The target was a lipoyl-binding domain-containing protein from Burkholderiales: MPSIPFTVTGRVIEVLVKPGDAVAAGDAVMTIESMKMEIPLEAEVAGTVAEVLVAAGQDIVEGQNAVVLE

The starting antibody Fv, numbered sequentially along each chain, was: VH: EVQLVESGPALVKPTQTLTLTCSFSGFSFSPGRVRISWIRQPPGKALEWLALIRGGFDDDYITYSSSLKTRLTISKDTSKSQVVLTMTNMDPVDTATYYCARARYLYPVRQLAADLWGRGTLVTVSS VL: QPVLTQPPSASGTPGQRVTISCSGSSSLIGKRSVSWYQQVPGTAPKLLIYGNSYRPSGVPDRFSGSKSATSASLAISGLQSEDEADYYCAAFDFSGGAQLVFGGGTKLTVL

Computed backbone of the complex, before any changes:
């Protein structure tokens, strides 16, 4: 099952998807604050969200999985 | 009833500091998922982005136009549903209509856009 | 400093299809979604298209958008006199934090 990993270390600001949502390539799935900068985390491929592994306010690290696609 | 209203002086003298207030209603700035941005437009000219603010978990998230950064300060007062922009050392070239706008991620494609604009306030900088 | 470039003007007659281009770098247009704003003279801008091709509620389906790696396009089919306005493309750039980049605008005249 493909997953979307975090590309930076930081904190989740806003989760934009839920299980069952369809996403297209380039859609933002959540936003991250890293070093006081807002950075979108985007899907690289289209898919349906199977699971969201994090919540808003959670600290995260680069490479950690954020979203699992079906 | 969702709206933004810009307020401030219509006339400013050169070298003075401009203070503009964006008052918003019908949506919440807290919990910080909405961004307020300032954009200006000199008469007959193009839109120019100035600044953006969003509330964060610890501190507010703020960005400024790189060319104007040293002259701009943006802040929020969540209790009053207001965002304030100050711009120092005003010059006649700063004569423009000043807009505030809301930016947020829109559905279904989840992309950031300025989906609500105030009517703008004209600021003339003249002796 | 990222730049979006638009033709300064465009024109058409009622009923025609008109396109307005917006060009930029692959690092901006290629990576970021494009939005379009309509500004009727004397009024504030209003969101017309976001996410390259999506219309917000209330925008007629004769407005459409598309994007490639370095260019975006706004098309207006069935041109009407009330479409006479300035049109701005825009994109959010995140390379130095969230910054909104506007094109120079296109003045559309309906002949």
């Amino acid at each position: 099952m493909p997953s979307i990993p975090f590309t930076v270390t930081g904190r989740v600001i806003e989760v934009l998807v839920k299980p069952g949502d369809a996403v297209a390539a380039g859609d933002a799935v959540m936003t991250i604050e890293s070093m006081k900068m807002e950075i979108p985390l985007e899907a690289e491929v289209a898919g349906t969200v199977a699971e969201v592994l994090v919540a808003a306010g959670q600290d995260i690290v680069e490479g950690q999985n954020a979203v699992v696609l079906e | 009833e969702v709206q933004l209203v810009e307020s401030g002086p219509a006339l400013v003298k050169p070298t003075q500091t401009l203070t503009l207030t964006c008052s918003f209603s019908g949506f919440s700035f807290s919990p910080g998922r909405v961004r307020i941005s300032w954009i200006r437009q000199p008469p007959g000219k193009a839109l120019e982005w100035l600044a953006l603010i969003r509330g964060g978990f610890d501190d507010d998230y703020i960005t400024y136009s790189s060319s104007l950064k040293t002259r701009l300060t943006i802040s929020k007062d969540t209790s009053k549903s207001q965002v304030v922009l100050t711009m120092t050392n005003m010059d006649p070239v700063d004569t423009a209509t000043y807009y505030c706008a809301r930016a947020r991620y829109l559905y279904p494609v989840r992309q950031l856009a300025a989906d609500l604009w105030g009517r703008g306030t004209l600021v003339t900088v003249s002796s | 400093q990222p730049v979006l470039t638009q033709p300064p003007s465009a024109s058409g007659t009622p009923g025609q299809r008109v396109t307005i281009s917006c060009s930029g770098s692959s690092s901006l247009i290629g990576k970021r979604s494009v939005s379009w704003y309509q500004q009727v003279p004397g009024t504030a801008p209003k969101l017309l298209i976001y996410g390259n091709s999506y219309r917000p509620s209330g925008v007629p389906d004769r407005f459409s958008g598309s994007k490639s790696a370095t260019s975006a396009s706004l098309a207006i089919s069935g041109l009407q006199s009330e479409d006479e306005a300035d049109y701005y493309c825009a994109a959010f750039d995140f390379s130095g934090g969230a910054q909104l980049v506007f094109g120079g605008g296109t003045k559309l005249t309906v002949l």

All structures and effects described here came from comparing computer models of the complexes, not from measurement.

## Candidate 1: two arginines

With heavy-chain Arg35Glu and Arg110Ala in place, the binder was predicted to fall far short of the starting design, the first incumbent. Arg35 had formed a salt bridge with target Glu38, while Arg110 had paired with target Asp21 and hydrogen-bonded to the nearby backbone. The mutant could not be placed reliably, so its contacts were unknown. Removing both positive charges and setting an acid opposite Glu38 probably suited this acidic surface poorly.

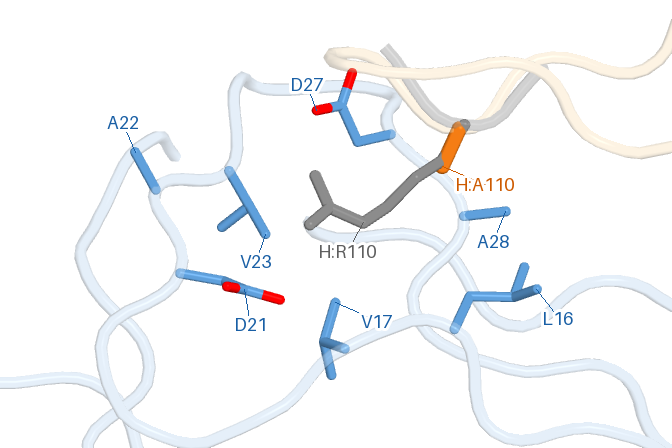
Heavy-chain Arg110Ala, overlaid on the earlier pose near target Leu16, Asp21 and Ala28, with the old side chain gray, the new one orange and target residues blue. Dashes in these pictures mark polar contacts in a single prediction; a bond that most other predictions lack is treated as absent in the text.

## Candidate 2: alanine in CDR-H1

The predicted binding call for heavy-chain Arg35Ala was a loss. Alanine gave up the salt bridge to target Glu38 and made no lasting contact in its place. Heavy-chain Arg54 gained a bridge to target Glu14, which apparently did not compensate.

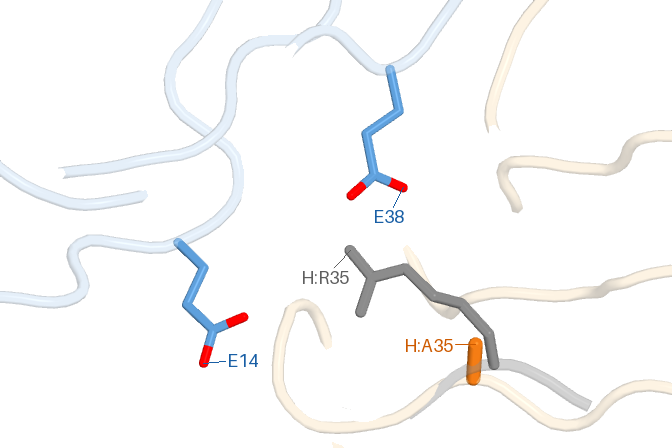
Heavy-chain Arg35Ala beside target Glu14 and Glu38.

## Candidate 3: proline and isoleucine

Heavy-chain Arg35Pro and Phe57Ile together weakened predicted binding. Position 35 again lost its bridge to target Glu38. The Phe57 ring had rested against target Ile13, Ala56 and Gly57, whereas the smaller isoleucine only grazed Gly57. Either loss could have contributed.

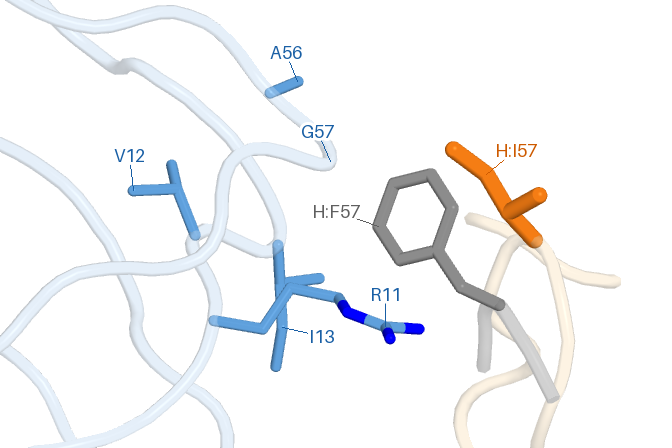
Heavy-chain Phe57Ile near target Ile13, Ala56 and Gly57.

## Candidate 4: valine in CDR-H3

With heavy-chain Tyr105Val, the binder was expected to underperform the incumbent by a wide margin. Tyrosine had lain across target Leu16, Ala28 and Thr31, and no dependable binding geometry emerged for the mutant. A short, branched side chain probably could not cover the patch that the ring had spanned, despite being hydrophobic.

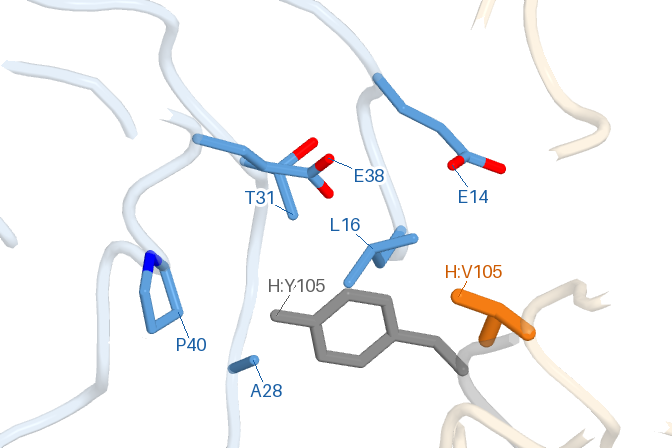
Heavy-chain Tyr105Val near target Leu16, Ala28 and Thr31.

## Candidate 5: serine in CDR-H3

The computed verdict on heavy-chain Arg110Ser was a loss of binding. Serine still touched target Ala28 and hydrogen-bonded to its backbone. It lacked, however, arginine's salt bridge to target Asp21, its hydrogen bonds to the Leu16 and Ala22 backbone, and its packing against Leu16 and Val17. The position seemed to need reach and charge as well as polarity.

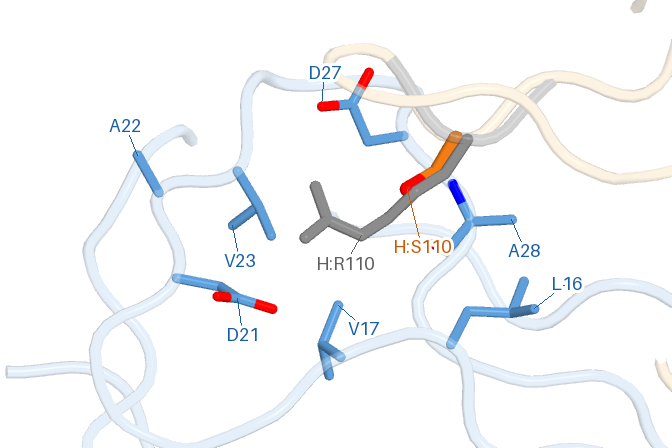
Heavy-chain Arg110Ser with target Leu16, Asp21, Ala22 and Ala28.

## Candidate 6: an isomer in CDR-L1

Light-chain Leu28Ile improved predicted binding and was carried forward in a new incumbent. Neither side chain made sustained contact with the target. Elsewhere, heavy-chain Arg54 traded packing against target Ile13 for a bridge to Glu14, and heavy-chain Arg110 lost its packing against target Leu16. The same Arg54 exchange had accompanied a loss in candidate 2, so the contacts did not explain the gain.

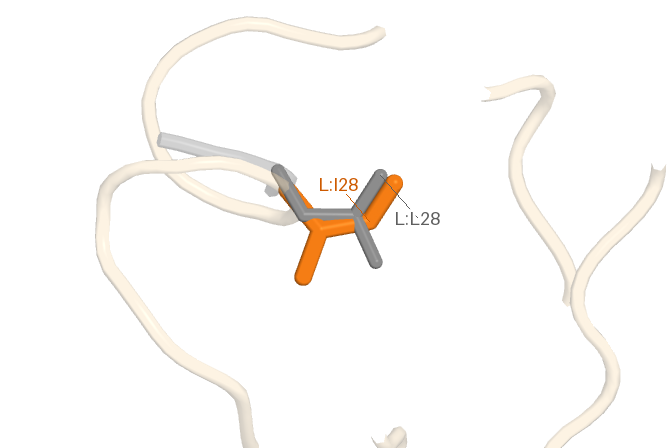
Light-chain Leu28Ile, with no target residue near enough to draw.

## Candidate 7: a mutation in each chain

Carrying heavy-chain Val109Thr and light-chain Tyr54Gly, the modelled binder trailed far behind the incumbent. Threonine brushed target Asp27 just as valine had, and light-chain position 54 had no regular partner before or after. Heavy-chain Arg54 switched a salt bridge from target Glu14 to Glu33. The damage may have been indirect, through altered loop support, and could not be assigned to either mutation.

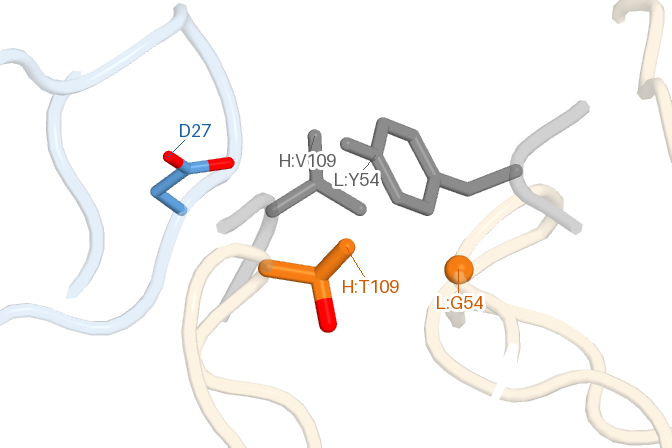
Heavy-chain Val109Thr and light-chain Tyr54Gly, shown with target Asp27.

## Candidate 8: asparagine in CDR-H3

The predicted call for heavy-chain Pro108Asn was a large loss. Proline's glancing contact with target Asp27 disappeared, as did the bridges from heavy-chain Arg33 and Arg54 to target Glu14, although heavy-chain Tyr107 gained a hydrogen bond to target Lys18. Because proline restricts backbone rotation, its value probably lay more in shaping the loop than in touching the target.

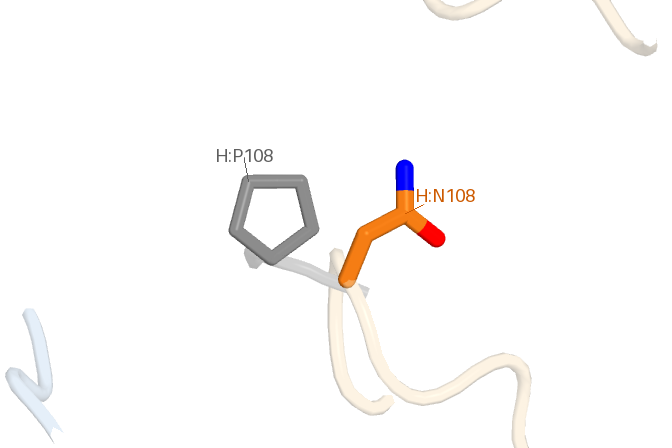
Heavy-chain Pro108Asn, with no target residue within drawing range.

## Candidate 9: a hydroxyl in CDR-H3

Heavy-chain Tyr107Phe weakened computed binding. Tyrosine had hydrogen-bonded to the backbone of target Leu16, whereas phenylalanine, lacking the hydroxyl, simply leaned on that residue. Heavy-chain Arg33 and Arg54 also lost their bridges to target Glu14. In this version of the loop, nonpolar contact seemed a poor exchange for the polar one.

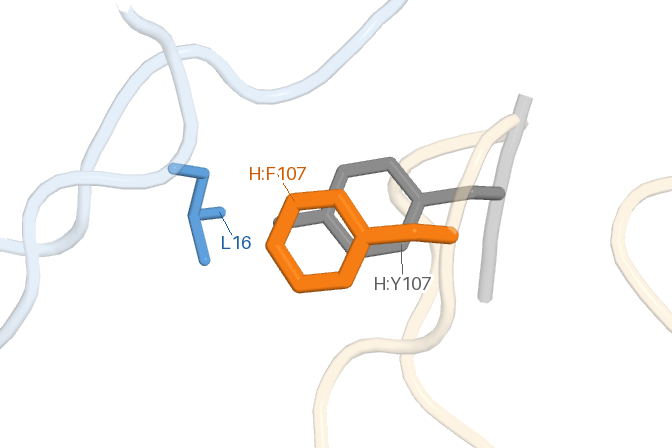
Heavy-chain Tyr107Phe beside target Leu16.

## Candidate 10: two changes of charge

With heavy-chain Arg54Phe and Val109Asp in place, the binder was predicted to be much weaker than the incumbent. Phenylalanine lay against target Ile13 and Glu38 but could not reproduce arginine's bridges to Glu14 and Glu38. The new aspartate sat at the edge of target Asp27, a like charge. Both mutations made the binder more negative opposite acidic residues, a plausible cause, though their shares were not separated.

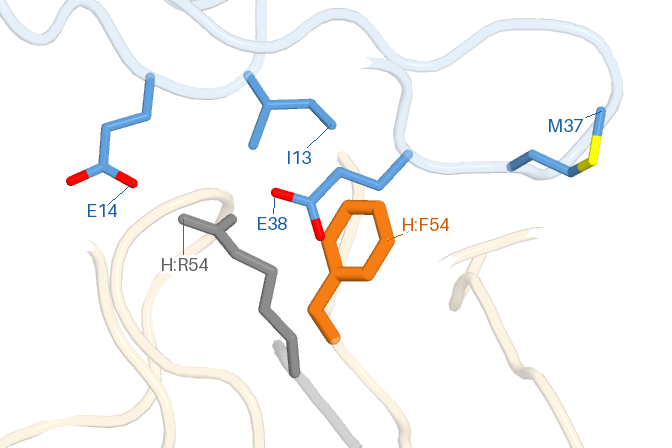
Heavy-chain Arg54Phe near target Ile13, Glu14 and Glu38.

## Candidate 11: proline in CDR-H3

The modelled binding call for heavy-chain Val109Pro was a gain, and the mutation joined light-chain Leu28Ile in the incumbent. Like valine, proline only skimmed target Asp27. Its neighbour, heavy-chain Arg110, gained a hydrogen bond from its own backbone to Asp27 while losing its packing against target Ala28. Consecutive prolines at 108 and 109 may have held the loop in a favourable shape, enough to offset the loss of the bond between heavy-chain Tyr107 and target Leu16.

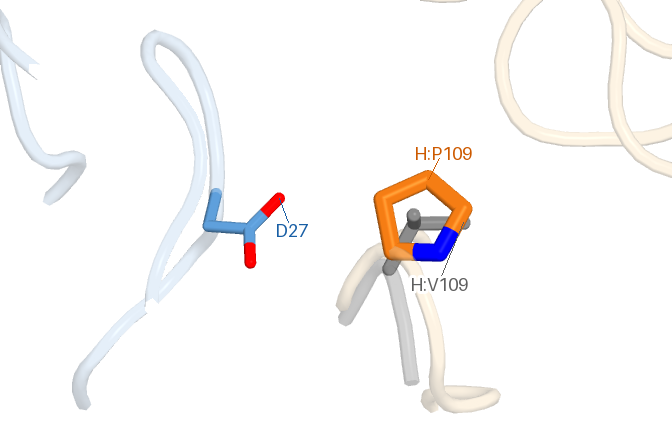
Heavy-chain Val109Pro beside target Asp27.

## Candidate 12: two asparagines

Heavy-chain Asp58Asn and light-chain Gly97Asn together sharply weakened predicted binding. Asp58 had formed a salt bridge with target Arg11, which the neutral amide scarcely touched. At light-chain position 97, faint contact shifted from target Met37 and Glu38 to Lys36 and Met37. The broken bridge was the more visible change, but this pair alone could not show that it was responsible.

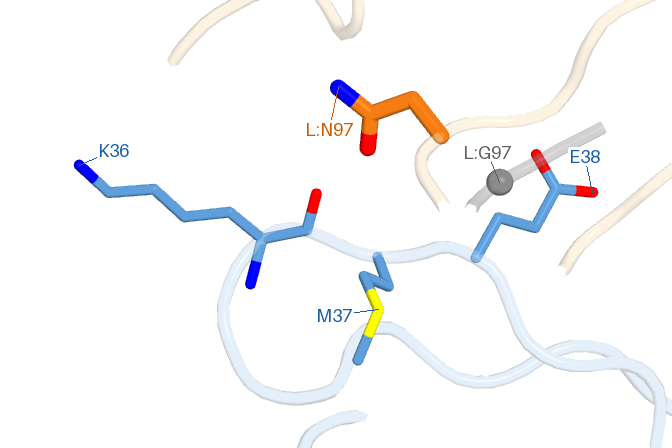
Light-chain Gly97Asn near target Lys36, Met37 and Glu38.

## Candidate 13: histidine in CDR-H3

With heavy-chain Gln111His, the binder was expected to underperform the incumbent. Glutamine's hydrogen bond to the backbone of target Gly26 gave way to one between histidine and target Asp27. Meanwhile, heavy-chain Arg110 lost both its backbone hydrogen bond to Asp27 and its packing there. The new bond seemed to come at the expense of more useful ones.

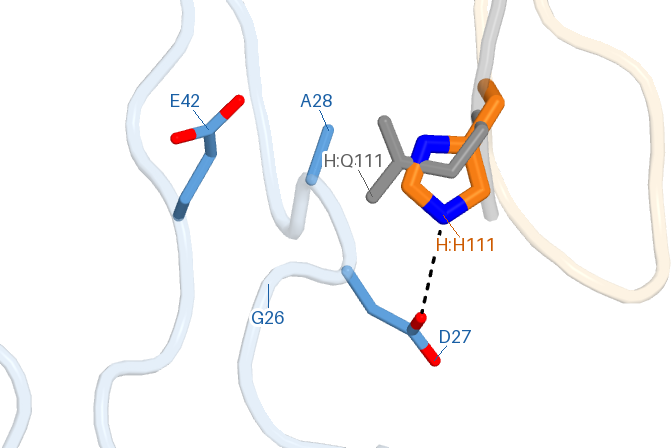
Heavy-chain Gln111His near target Gly26 and Asp27.

## Candidate 14: asparagine in CDR-L3

The computed verdict on light-chain Gly97Asn alone was a large loss, so this mutation could have accounted for candidate 12, leaving the cost of heavy-chain Asp58Asn unknown. Glycine had brushed target Met37 and Glu38, while asparagine brushed only Met37. Heavy-chain Arg54, Phe57 and Tyr61 lost contacts with target Glu14, Arg11 and Ile13, respectively. Glycine's small size or backbone freedom probably helped the wider interface to settle.

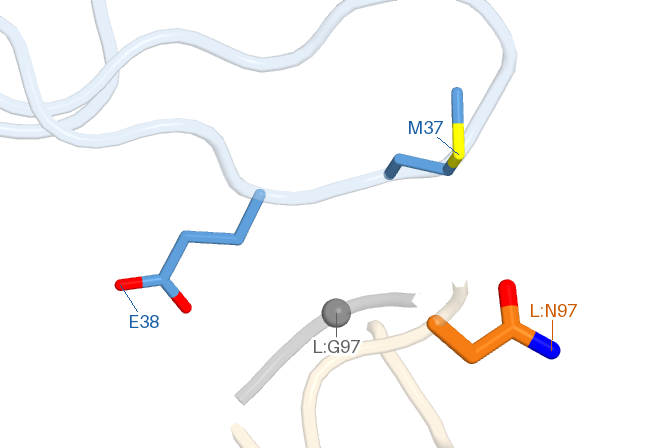
Light-chain Gly97Asn beside target Met37 and Glu38.

## Candidate 15: histidine in CDR-H2

Heavy-chain Gly55His had essentially no effect on predicted binding and was not retained. Neither residue engaged the target consistently, and the only other change was added packing between heavy-chain Arg110 and target Leu16. Unlike light-chain Gly97, this glycine apparently had room for a side chain.

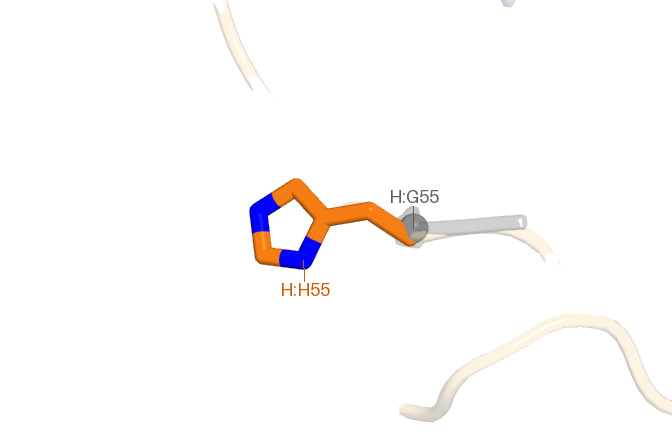
Heavy-chain Gly55His, with no target residue close enough to show.

## Candidate 16: a hydroxyl in CDR-H2

With heavy-chain Tyr61Phe in place, the modelled binder fell far below the incumbent. The ring still met target Ile13, Glu33 and Lys36, but the hydrogen bond to Glu33 and the packing against Glu38 were gone. Heavy-chain Arg54 and Phe57 also lost contacts with target Glu14 and Arg11. The hydroxyl probably both satisfied the Glu33 carboxylate and helped position the ring.

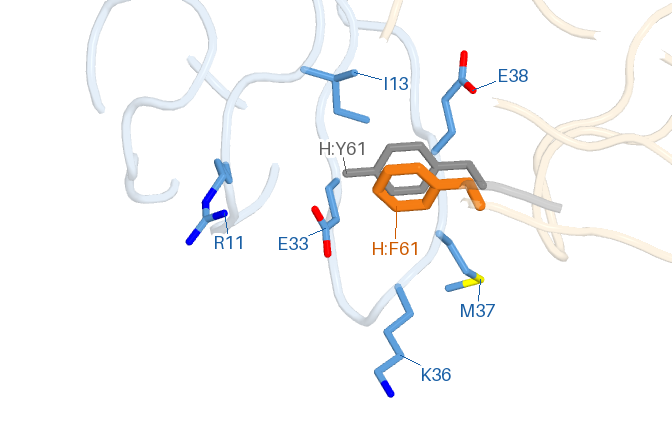
Heavy-chain Tyr61Phe among target Ile13, Glu33, Lys36 and Glu38.

## Candidate 17: arginine and valine

The predicted call for heavy-chain Gln111Arg with Ala113Val was a gain, and both entered the incumbent. Unlike the earlier histidine, arginine kept the hydrogen bond to the backbone of target Gly26. It also packed against that residue, bonded to the Ala25 backbone and formed a salt bridge with Asp27. Position 113 had no persistent target contact in either form. Arginine's reach and charge offered the likelier explanation, but neither mutation was tested alone.

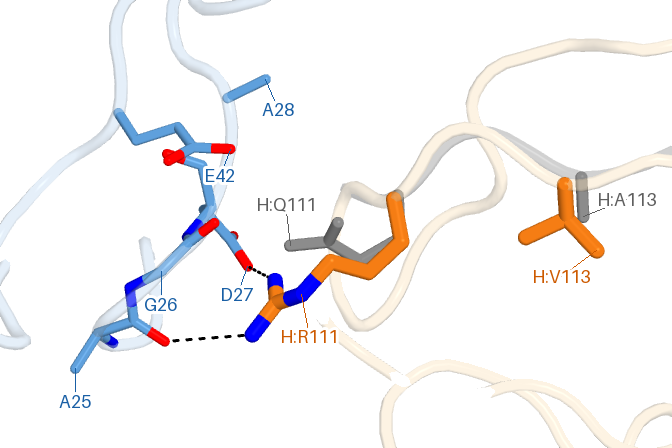
Heavy-chain Gln111Arg and Ala113Val, shown with target Ala25, Gly26 and Asp27.

## Candidate 18: isoleucine in CDR-L3

Light-chain Phe94Ile greatly weakened predicted binding. Both side chains sat against target Pro40, so the contacts alone did not explain the drop. Aromatic faces stack favourably on proline rings, and a branched aliphatic group may have been unable to reproduce that fit.

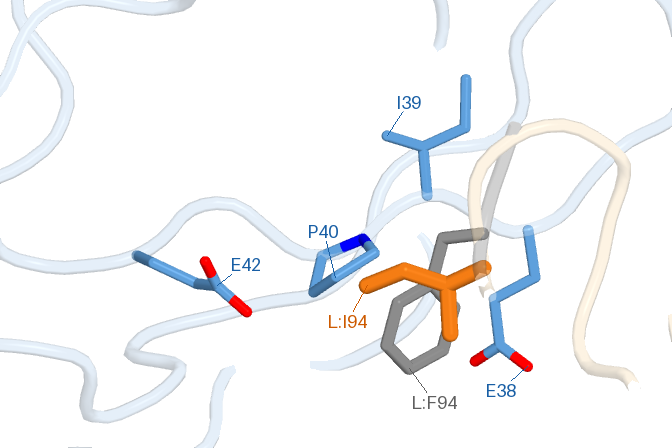
Light-chain Phe94Ile near target Glu38, Ile39, Pro40 and Glu42.

## The resulting design

The best design overall was candidate 17, which carried light-chain Leu28Ile and heavy-chain Val109Pro, Gln111Arg and Ala113Val. It was predicted to bind far better than the starting Fv, and its interface was modelled with confidence.

Its sequence was: VH: EVQLVESGPALVKPTQTLTLTCSFSGFSFSPGRVRISWIRQPPGKALEWLALIRGGFDDDYITYSSSLKTRLTISKDTSKSQVVLTMTNMDPVDTATYYCARARYLYPPRRLVADLWGRGTLVTVSS VL: QPVLTQPPSASGTPGQRVTISCSGSSSIIGKRSVSWYQQVPGTAPKLLIYGNSYRPSGVPDRFSGSKSATSASLAISGLQSEDEADYYCAAFDFSGGAQLVFGGGTKLTVL

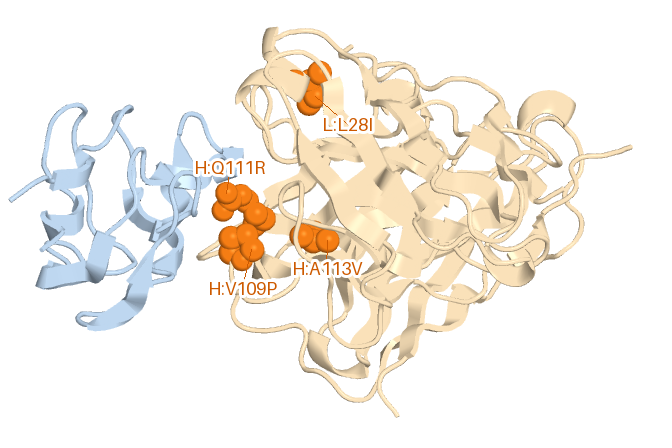
The whole final complex, with the target pale blue, the binder pale orange and the side chains that differ from the start as orange spheres.

## What the predictions favoured

The predictions favoured long, positive side chains opposite the target's acids. In the final model, heavy-chain Arg35 and Arg54 paired with target Glu14 and Glu38, heavy-chain Arg110 with target Asp21 and Asp27, and heavy-chain Arg111 with Asp27. The last two arginines also hydrogen-bonded to the target backbone. Light-chain Arg32 paired with target Glu42 but was never varied.

Aromatic rings were preferred for packing: heavy-chain Tyr105 over target Leu16, Ala28 and Thr31, light-chain Phe94 on target Pro40, and heavy-chain Tyr61 with its hydroxyl on target Glu33. Heavy-chain Phe57 covered target Arg11, Ile13 and Gly57, though its contribution was not isolated. Residues with little or no direct contact mattered too, with proline favoured at heavy-chain 108 and 109, glycine at light-chain 97 and, for unclear reasons, isoleucine at light-chain 28.

The predictions argued against shortening or neutralising the interface arginines, replacing rings with branched aliphatic groups, removing hydrogen-bonding tyrosine hydroxyls, and assuming that a loop proline or glycine was free to change because it hardly touched the target.